# Side-chain swaps in a minibinder against an Ig-like domain

An exposed aromatic ring, glycine-containing loops and a scattering of hydroxyl and carboxylate groups pose a mixed chemical problem: a binder must cover nonpolar surface without stranding polar groups away from water. A site on an Ig-like domain-containing protein from Euteleosteomorpha set this problem for a 74-residue helical minibinder.

Target sequence: FIFGTETLGRVPPSLTVLAPSSEELQQGKATVMCVANKGFPSDWRLSWKVDGRSSSGEESRSPGALQNDGHYSWSSTLRLPADQWEKVGSVTCEATQGSHTPLSETLMTDQCSQS

Starting binder sequence: SSMEEKIKELLIILERLIAELRKESPAVAKVVEELVDRVLKEGLTDEQMIRALKYLIESAEEEIEKIKERRANQ

All structures and outcomes here were computed, and none was confirmed by experiment.

In the starting model, the binder's second helix lay across target Phe40 and the loop around Leu8 and Gly9, while its third helix reached target Ser42, Tyr72 and Gln97. Each step altered the binder and was compared with the parent sequence, the best design up to that point.

## Step 1: Ala52→Glu and Glu62→Asp

With Ala52→Glu and Glu62→Asp in place, predicted binding was much stronger than for the starting sequence. In the third helix, Ala52 had made no lasting contact, whereas Glu52 grazed target Leu8 and Gly9. Glu62 had sat near target Asp43, and the shorter Asp62 no longer did, which may have eased charge repulsion. Binder Tyr55 lost contact with target Arg10. Neither swap could be credited alone, and both were kept.

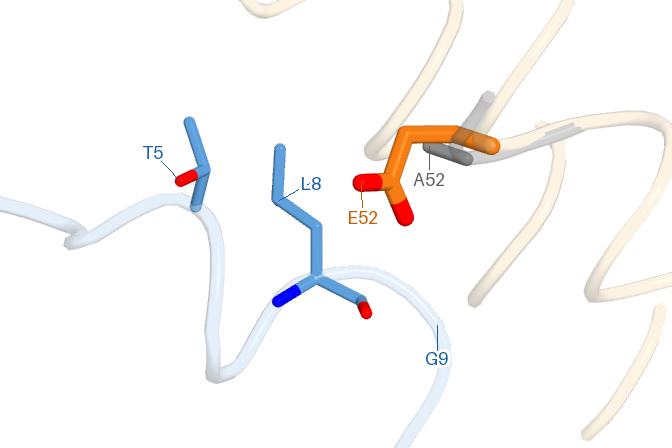
Ala52→Glu beside target Thr5, Leu8 and Gly9, with the old side chain gray, the new one orange and target residues blue. The close-ups each come from a single predicted structure, whose polar contacts are dashed; a bond that most other predictions lack is treated as absent in the text.

## Step 2: Glu63→Leu

Under Glu63→Leu, predicted binding was far worse. Glu63, in the third helix, had hydrogen-bonded to target Tyr72 and to the side chain and backbone of Ser42, while resting against Phe40 and Pro41. Leucine cannot make those bonds, which probably explained why the variant could not be placed reliably on the target. Glu63 stayed.

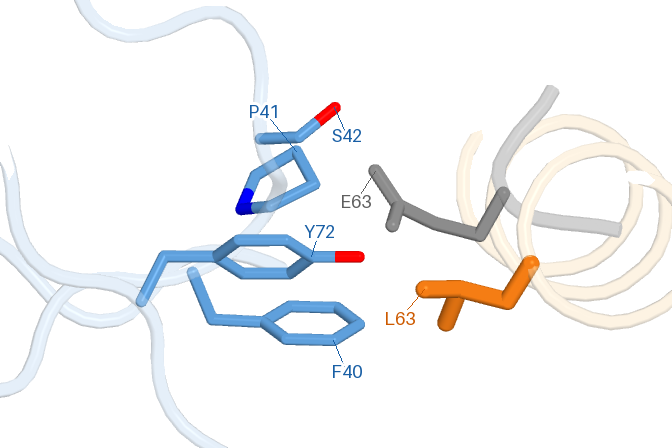
Glu63→Leu with target Phe40, Pro41, Ser42 and Tyr72.

## Step 3: Val28→Tyr and Glu63→Gln

Taken together, Val28→Tyr and Glu63→Gln appeared to disfavor modelled binding strongly. Val28, in the second helix, had nestled against target Phe40, Leu66 and Gly70. Tyrosine added bulk there, while glutamine removed the charge facing target Ser42 and Tyr72. No dependable complex emerged to show which mattered, and both were dropped.

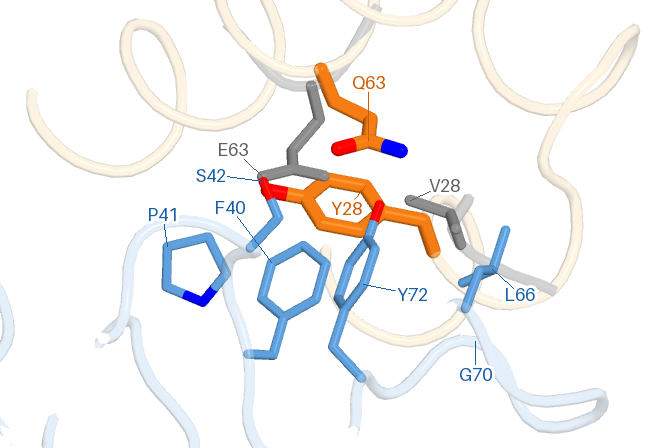
Val28→Tyr and Glu63→Gln, superimposed on the parent's binding position, with target Phe40, Ser42, Leu66 and Tyr72.

## Step 4: Glu42→Tyr

With Glu42→Tyr in place, computed binding was stronger than for the parent sequence. At the end of the second helix, Glu42 had touched target Leu8. Tyrosine reached both Leu8 and Ile2, suggesting that a broad ring suited these nonpolar target residues. Hydrogen bonds also appeared from binder Arg38 to the target Leu8 backbone and from binder Arg70 to target Tyr72. Tyr42 was carried forward.

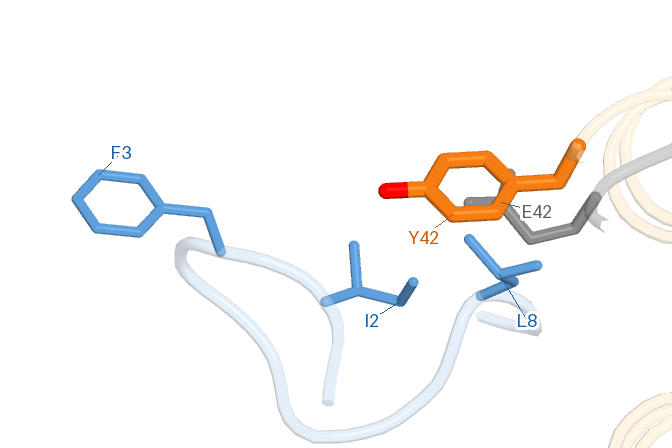
Glu42→Tyr with target Ile2, Phe3 and Leu8.

## Step 5: Leu35→His and Tyr42→Glu

Under Leu35→His and Tyr42→Glu, expected binding was much worse. Leu35, in the second helix, had covered target Gly9, Arg10 and Phe40. Histidine lost Arg10 but hydrogen-bonded to the target Leu8 backbone. Glu42 gave up target Ile2, and binder Val31, Val32 and Leu44 also lost contacts. Undoing the tyrosine presumably contributed, and a polar ring may have suited Phe40 poorly. Neither swap was kept.

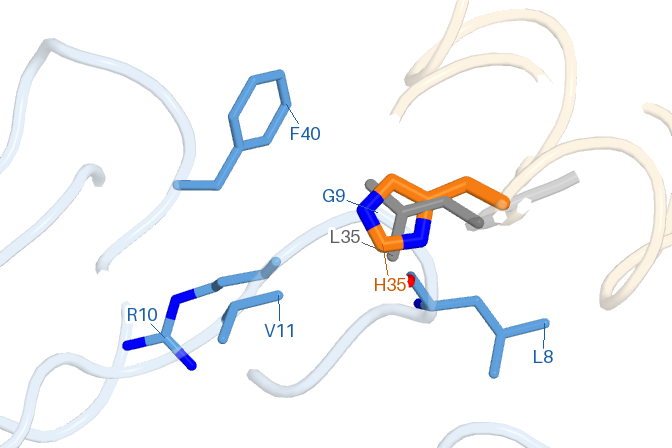
Leu35→His with target Leu8, Gly9, Arg10, Val11 and Phe40.

## Step 6: Val31→Arg and Tyr55→Thr

As a pair, Val31→Arg and Tyr55→Thr appeared to disfavor predicted binding strongly. Val31, in the second helix, had fitted against target Phe40, Gly70 and His71. Tyr55, in the third, had lain over target Thr7 and Gly9 and hydrogen-bonded to Gln97. Arginine may have been too large or threonine too short, but the variant's placement was too uncertain to tell. The parent sequence stood.

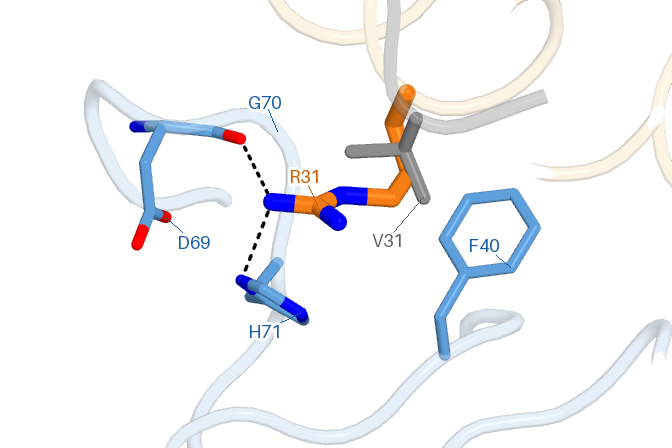
Val31→Arg with target Phe40, Asp69, Gly70 and His71.

## Step 7: Val32→Tyr

With Val32→Tyr in place, predicted binding was stronger than for the parent sequence. Both side chains met target Phe40 from the second helix, and the aromatic ring plausibly covered it more fully. The contacts did not fully explain the gain, since binder Ala27, Val28 and Val31 lost touch with target Asp69, Gly70 and His71, respectively. Tyr32 joined the parent sequence.

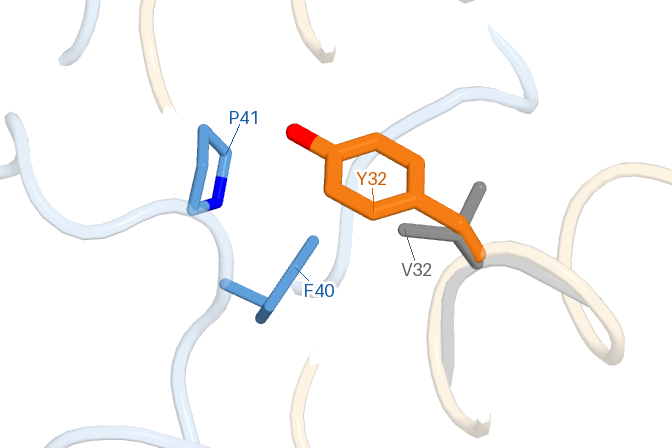
Val32→Tyr with target Phe40 and Pro41.

## Step 8: Val31→Thr and Glu63→Gln

Under Val31→Thr and Glu63→Gln, computed binding was far worse. Both swaps roughly preserved shape but changed chemistry, adding a hydroxyl where valine had met target Phe40 and Gly70 and neutralizing the partner of target Ser42 and Tyr72. No trustworthy bound arrangement resulted, and the pair was discarded.

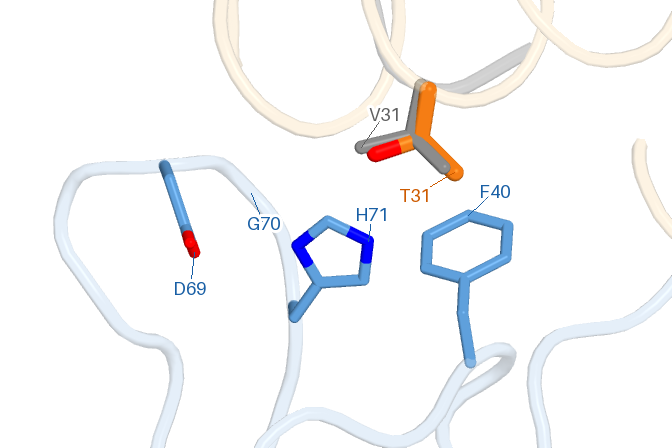
Val31→Thr, overlaid on the parent's binding position, with target Phe40, Asp69, Gly70 and His71.

## Step 9: Glu52→Leu

Taken on its own, Glu52→Leu appeared to disfavor modelled binding strongly. In the current parent, Glu52 lay against target Thr7 and Leu8, hydrogen-bonding to Thr7 and the Leu8 backbone. Leucine retained only nonpolar contact with Leu8, suggesting that this loop edge needed a hydrogen-bond acceptor. Binder Glu63 also fitted less closely against target Tyr72. Glu52 stayed.

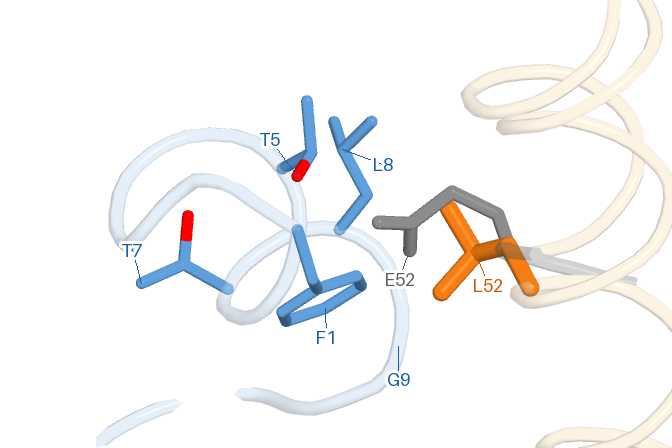
Glu52→Leu with target Phe1, Thr5, Thr7, Leu8 and Gly9.

## Step 10: Val28→Ile and Ser59→Glu

With Val28→Ile and Ser59→Glu in place, expected binding was much weaker than for the parent sequence. Isoleucine kept valine's contacts with target Phe40 and Leu66. In the third helix, Ser59 had only brushed target Pro41, whereas Glu59 brought negative charge near target Asp43. Repulsion was a likely cause, although crowding by isoleucine could not be excluded. Both were dropped.

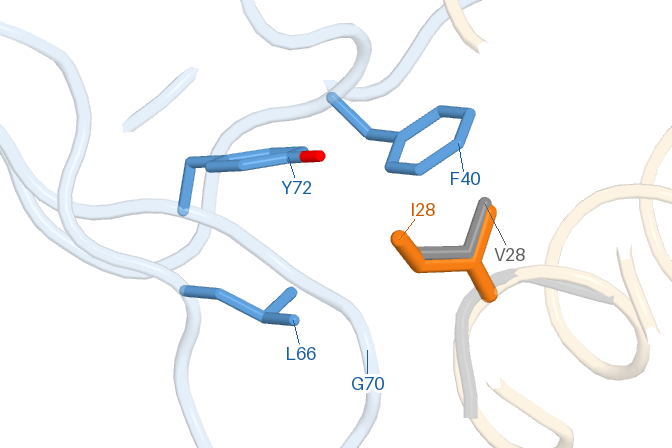
Val28→Ile with target Phe40, Leu66, Gly70 and Tyr72.

## Step 11: Leu35→Ile and Arg70→Phe

Under Leu35→Ile and Arg70→Phe, predicted binding was worse. Isoleucine still covered target Gly9 and Phe40. In the third helix, phenylalanine lost arginine's hydrogen bond to target Tyr72 and found no stable partner. Binder Lys66 also traded its salt bridge with target Asp43 for a hydrogen bond to Ser42. The cost could not be assigned to either swap, and neither was retained.

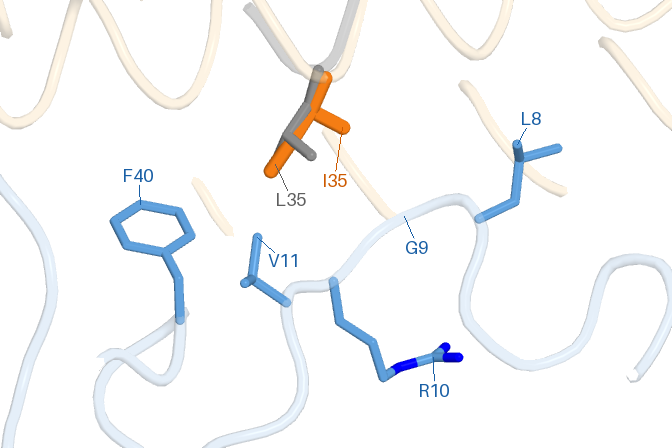
Leu35→Ile with target Leu8, Gly9, Arg10, Val11 and Phe40.

## Step 12: Val31→Tyr and Tyr32→Ile

Together, Val31→Tyr and Tyr32→Ile appeared to disfavor computed binding strongly. Both parent residues had touched target Phe40, with Val31 also against Gly70. Moving the ring back one position may have crowded that backbone while uncovering Phe40, though the modelled complex was too uncertain to confirm this. The parent sequence was unchanged.

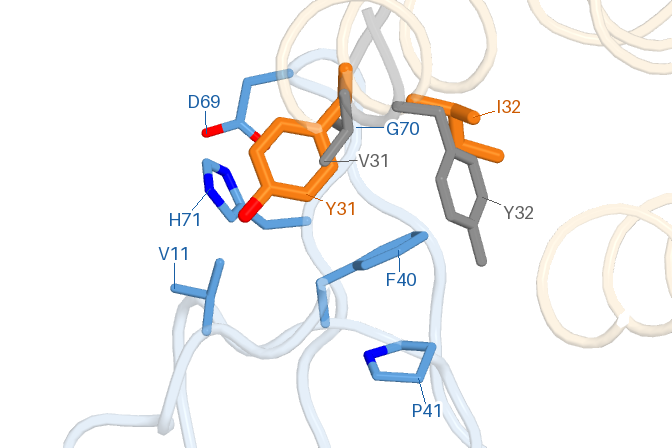
Val31→Tyr and Tyr32→Ile with target Val11, Phe40, Pro41, Gly70 and His71.

## Step 13: Tyr42→Ile

With Tyr42→Ile in place, modelled binding was weaker than for the parent sequence. Both residues touched only target Leu8, so the contacts offered no explanation. Since tyrosine had also outranked glutamate, ring shape may have mattered more than hydrophobicity alone. Tyr42 stayed.

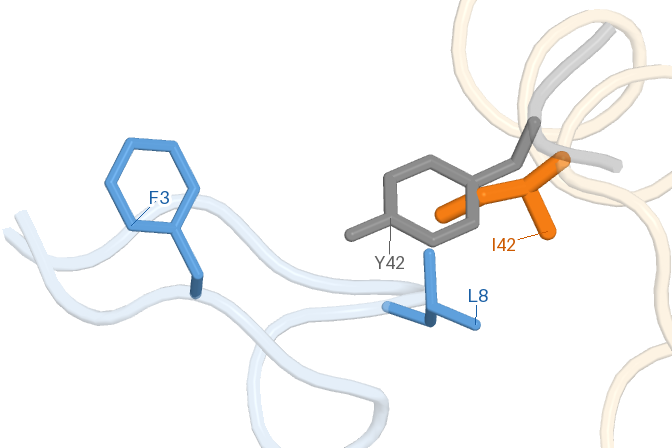
Tyr42→Ile with target Phe3 and Leu8.

## Step 14: Glu63→Gln

Under Glu63→Gln alone, predicted binding was far worse. The binder had no well-defined position on the target, even though glutamine can form hydrogen bonds. Target Ser42 and Tyr72 apparently required a carboxylate, which accepts such bonds through both oxygens. This swap could therefore have sufficed for the losses in steps 3 and 8, leaving Val28→Tyr and Val31→Thr unresolved. Glu63 was retained.

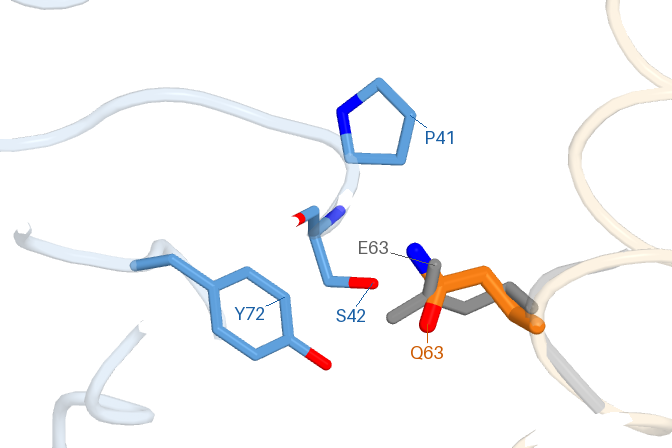
Glu63→Gln, superimposed on the parent's binding position, with target Pro41, Ser42 and Tyr72.

## Step 15: Tyr55→Ile and Glu65→Ala

In combination, Tyr55→Ile and Glu65→Ala appeared to disfavor predicted binding. Tyr55 had covered target Thr7 and Gly9 and hydrogen-bonded to Gln97 and His100, and isoleucine kept none of these contacts. The salt bridge from binder Lys66 to target Asp43 also disappeared. Position 65, in the third helix, held no lasting contact before or after, making the tyrosine's removal the likelier, though unproven, cause. Both swaps were dropped.

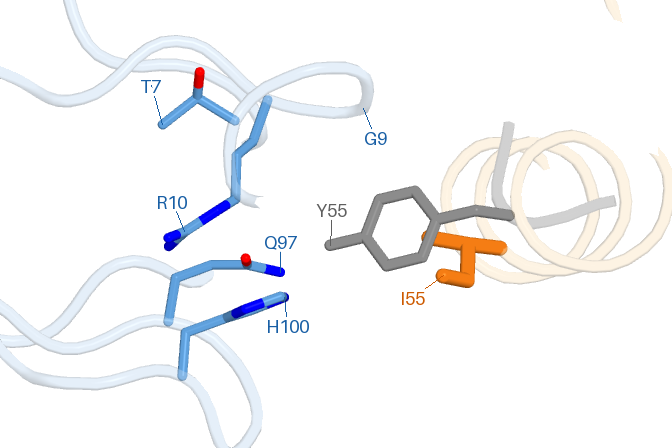
Tyr55→Ile with target Thr7, Gly9, Arg10, Gln97 and His100.

## Step 16: Arg70→Asp

With Arg70→Asp in place, computed binding was weaker than for the parent sequence. The hydrogen bond to target Tyr72 vanished, as did the salt bridge from binder Lys66 to target Asp43 and the close fit of binder Glu52 against target Leu8. As with phenylalanine, losing a long hydrogen-bond donor plausibly contributed. Arg70 stayed.

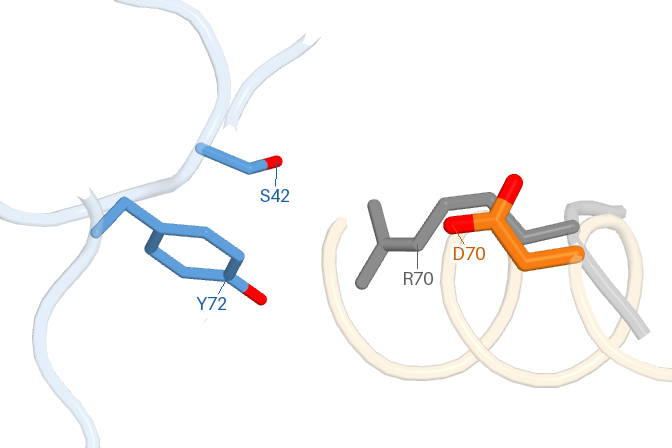
Arg70→Asp with target Ser42 and Tyr72.

## The design carrying Val32→Tyr, Glu42→Tyr, Ala52→Glu and Glu62→Asp

The sequence from step 7 ranked best overall, with predicted binding far stronger than at the start and a confidently modelled interface.

Final binder sequence: SSMEEKIKELLIILERLIAELRKESPAVAKVYEELVDRVLKYGLTDEQMIRELKYLIESAEDEIEKIKERRANQ

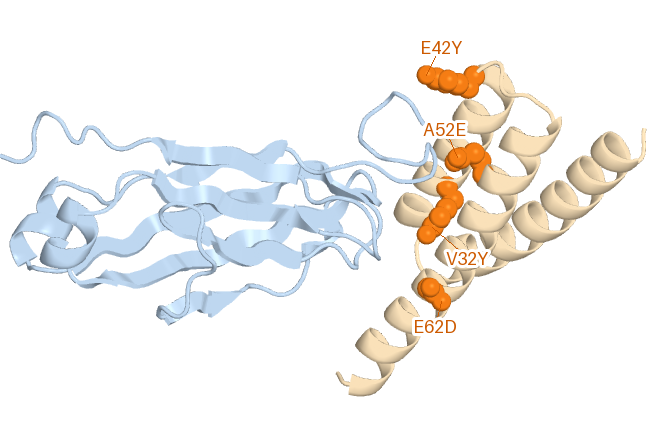
The whole final complex, with the target pale blue, the binder pale orange and side chains that differ from the start as orange spheres.

The predictions favored a largely nonpolar face on the binder's second helix: Val28, Val31, Tyr32 and Leu35 around target Phe40, and Tyr42 against target Leu8. Single swaps supported the aromatic rings at 32 and 42. The case for keeping 28 and 31 compact and 35 as leucine rested only on paired swaps.

On the third helix, they favored specific polar partners, above all Glu63 for target Ser42 and Tyr72, and Glu52 for target Thr7 and the Leu8 backbone. Binder Arg70 supplied a long donor to target Tyr72, Tyr55 reached target Gln97 and His100, and Lys66, never itself varied, paired with target Asp43. The predictions argued against replacing either glutamate with leucine, or Glu63 even with its amide. More tentatively, they argued against bulk at binder position 31 and against negative charge close to target Asp43.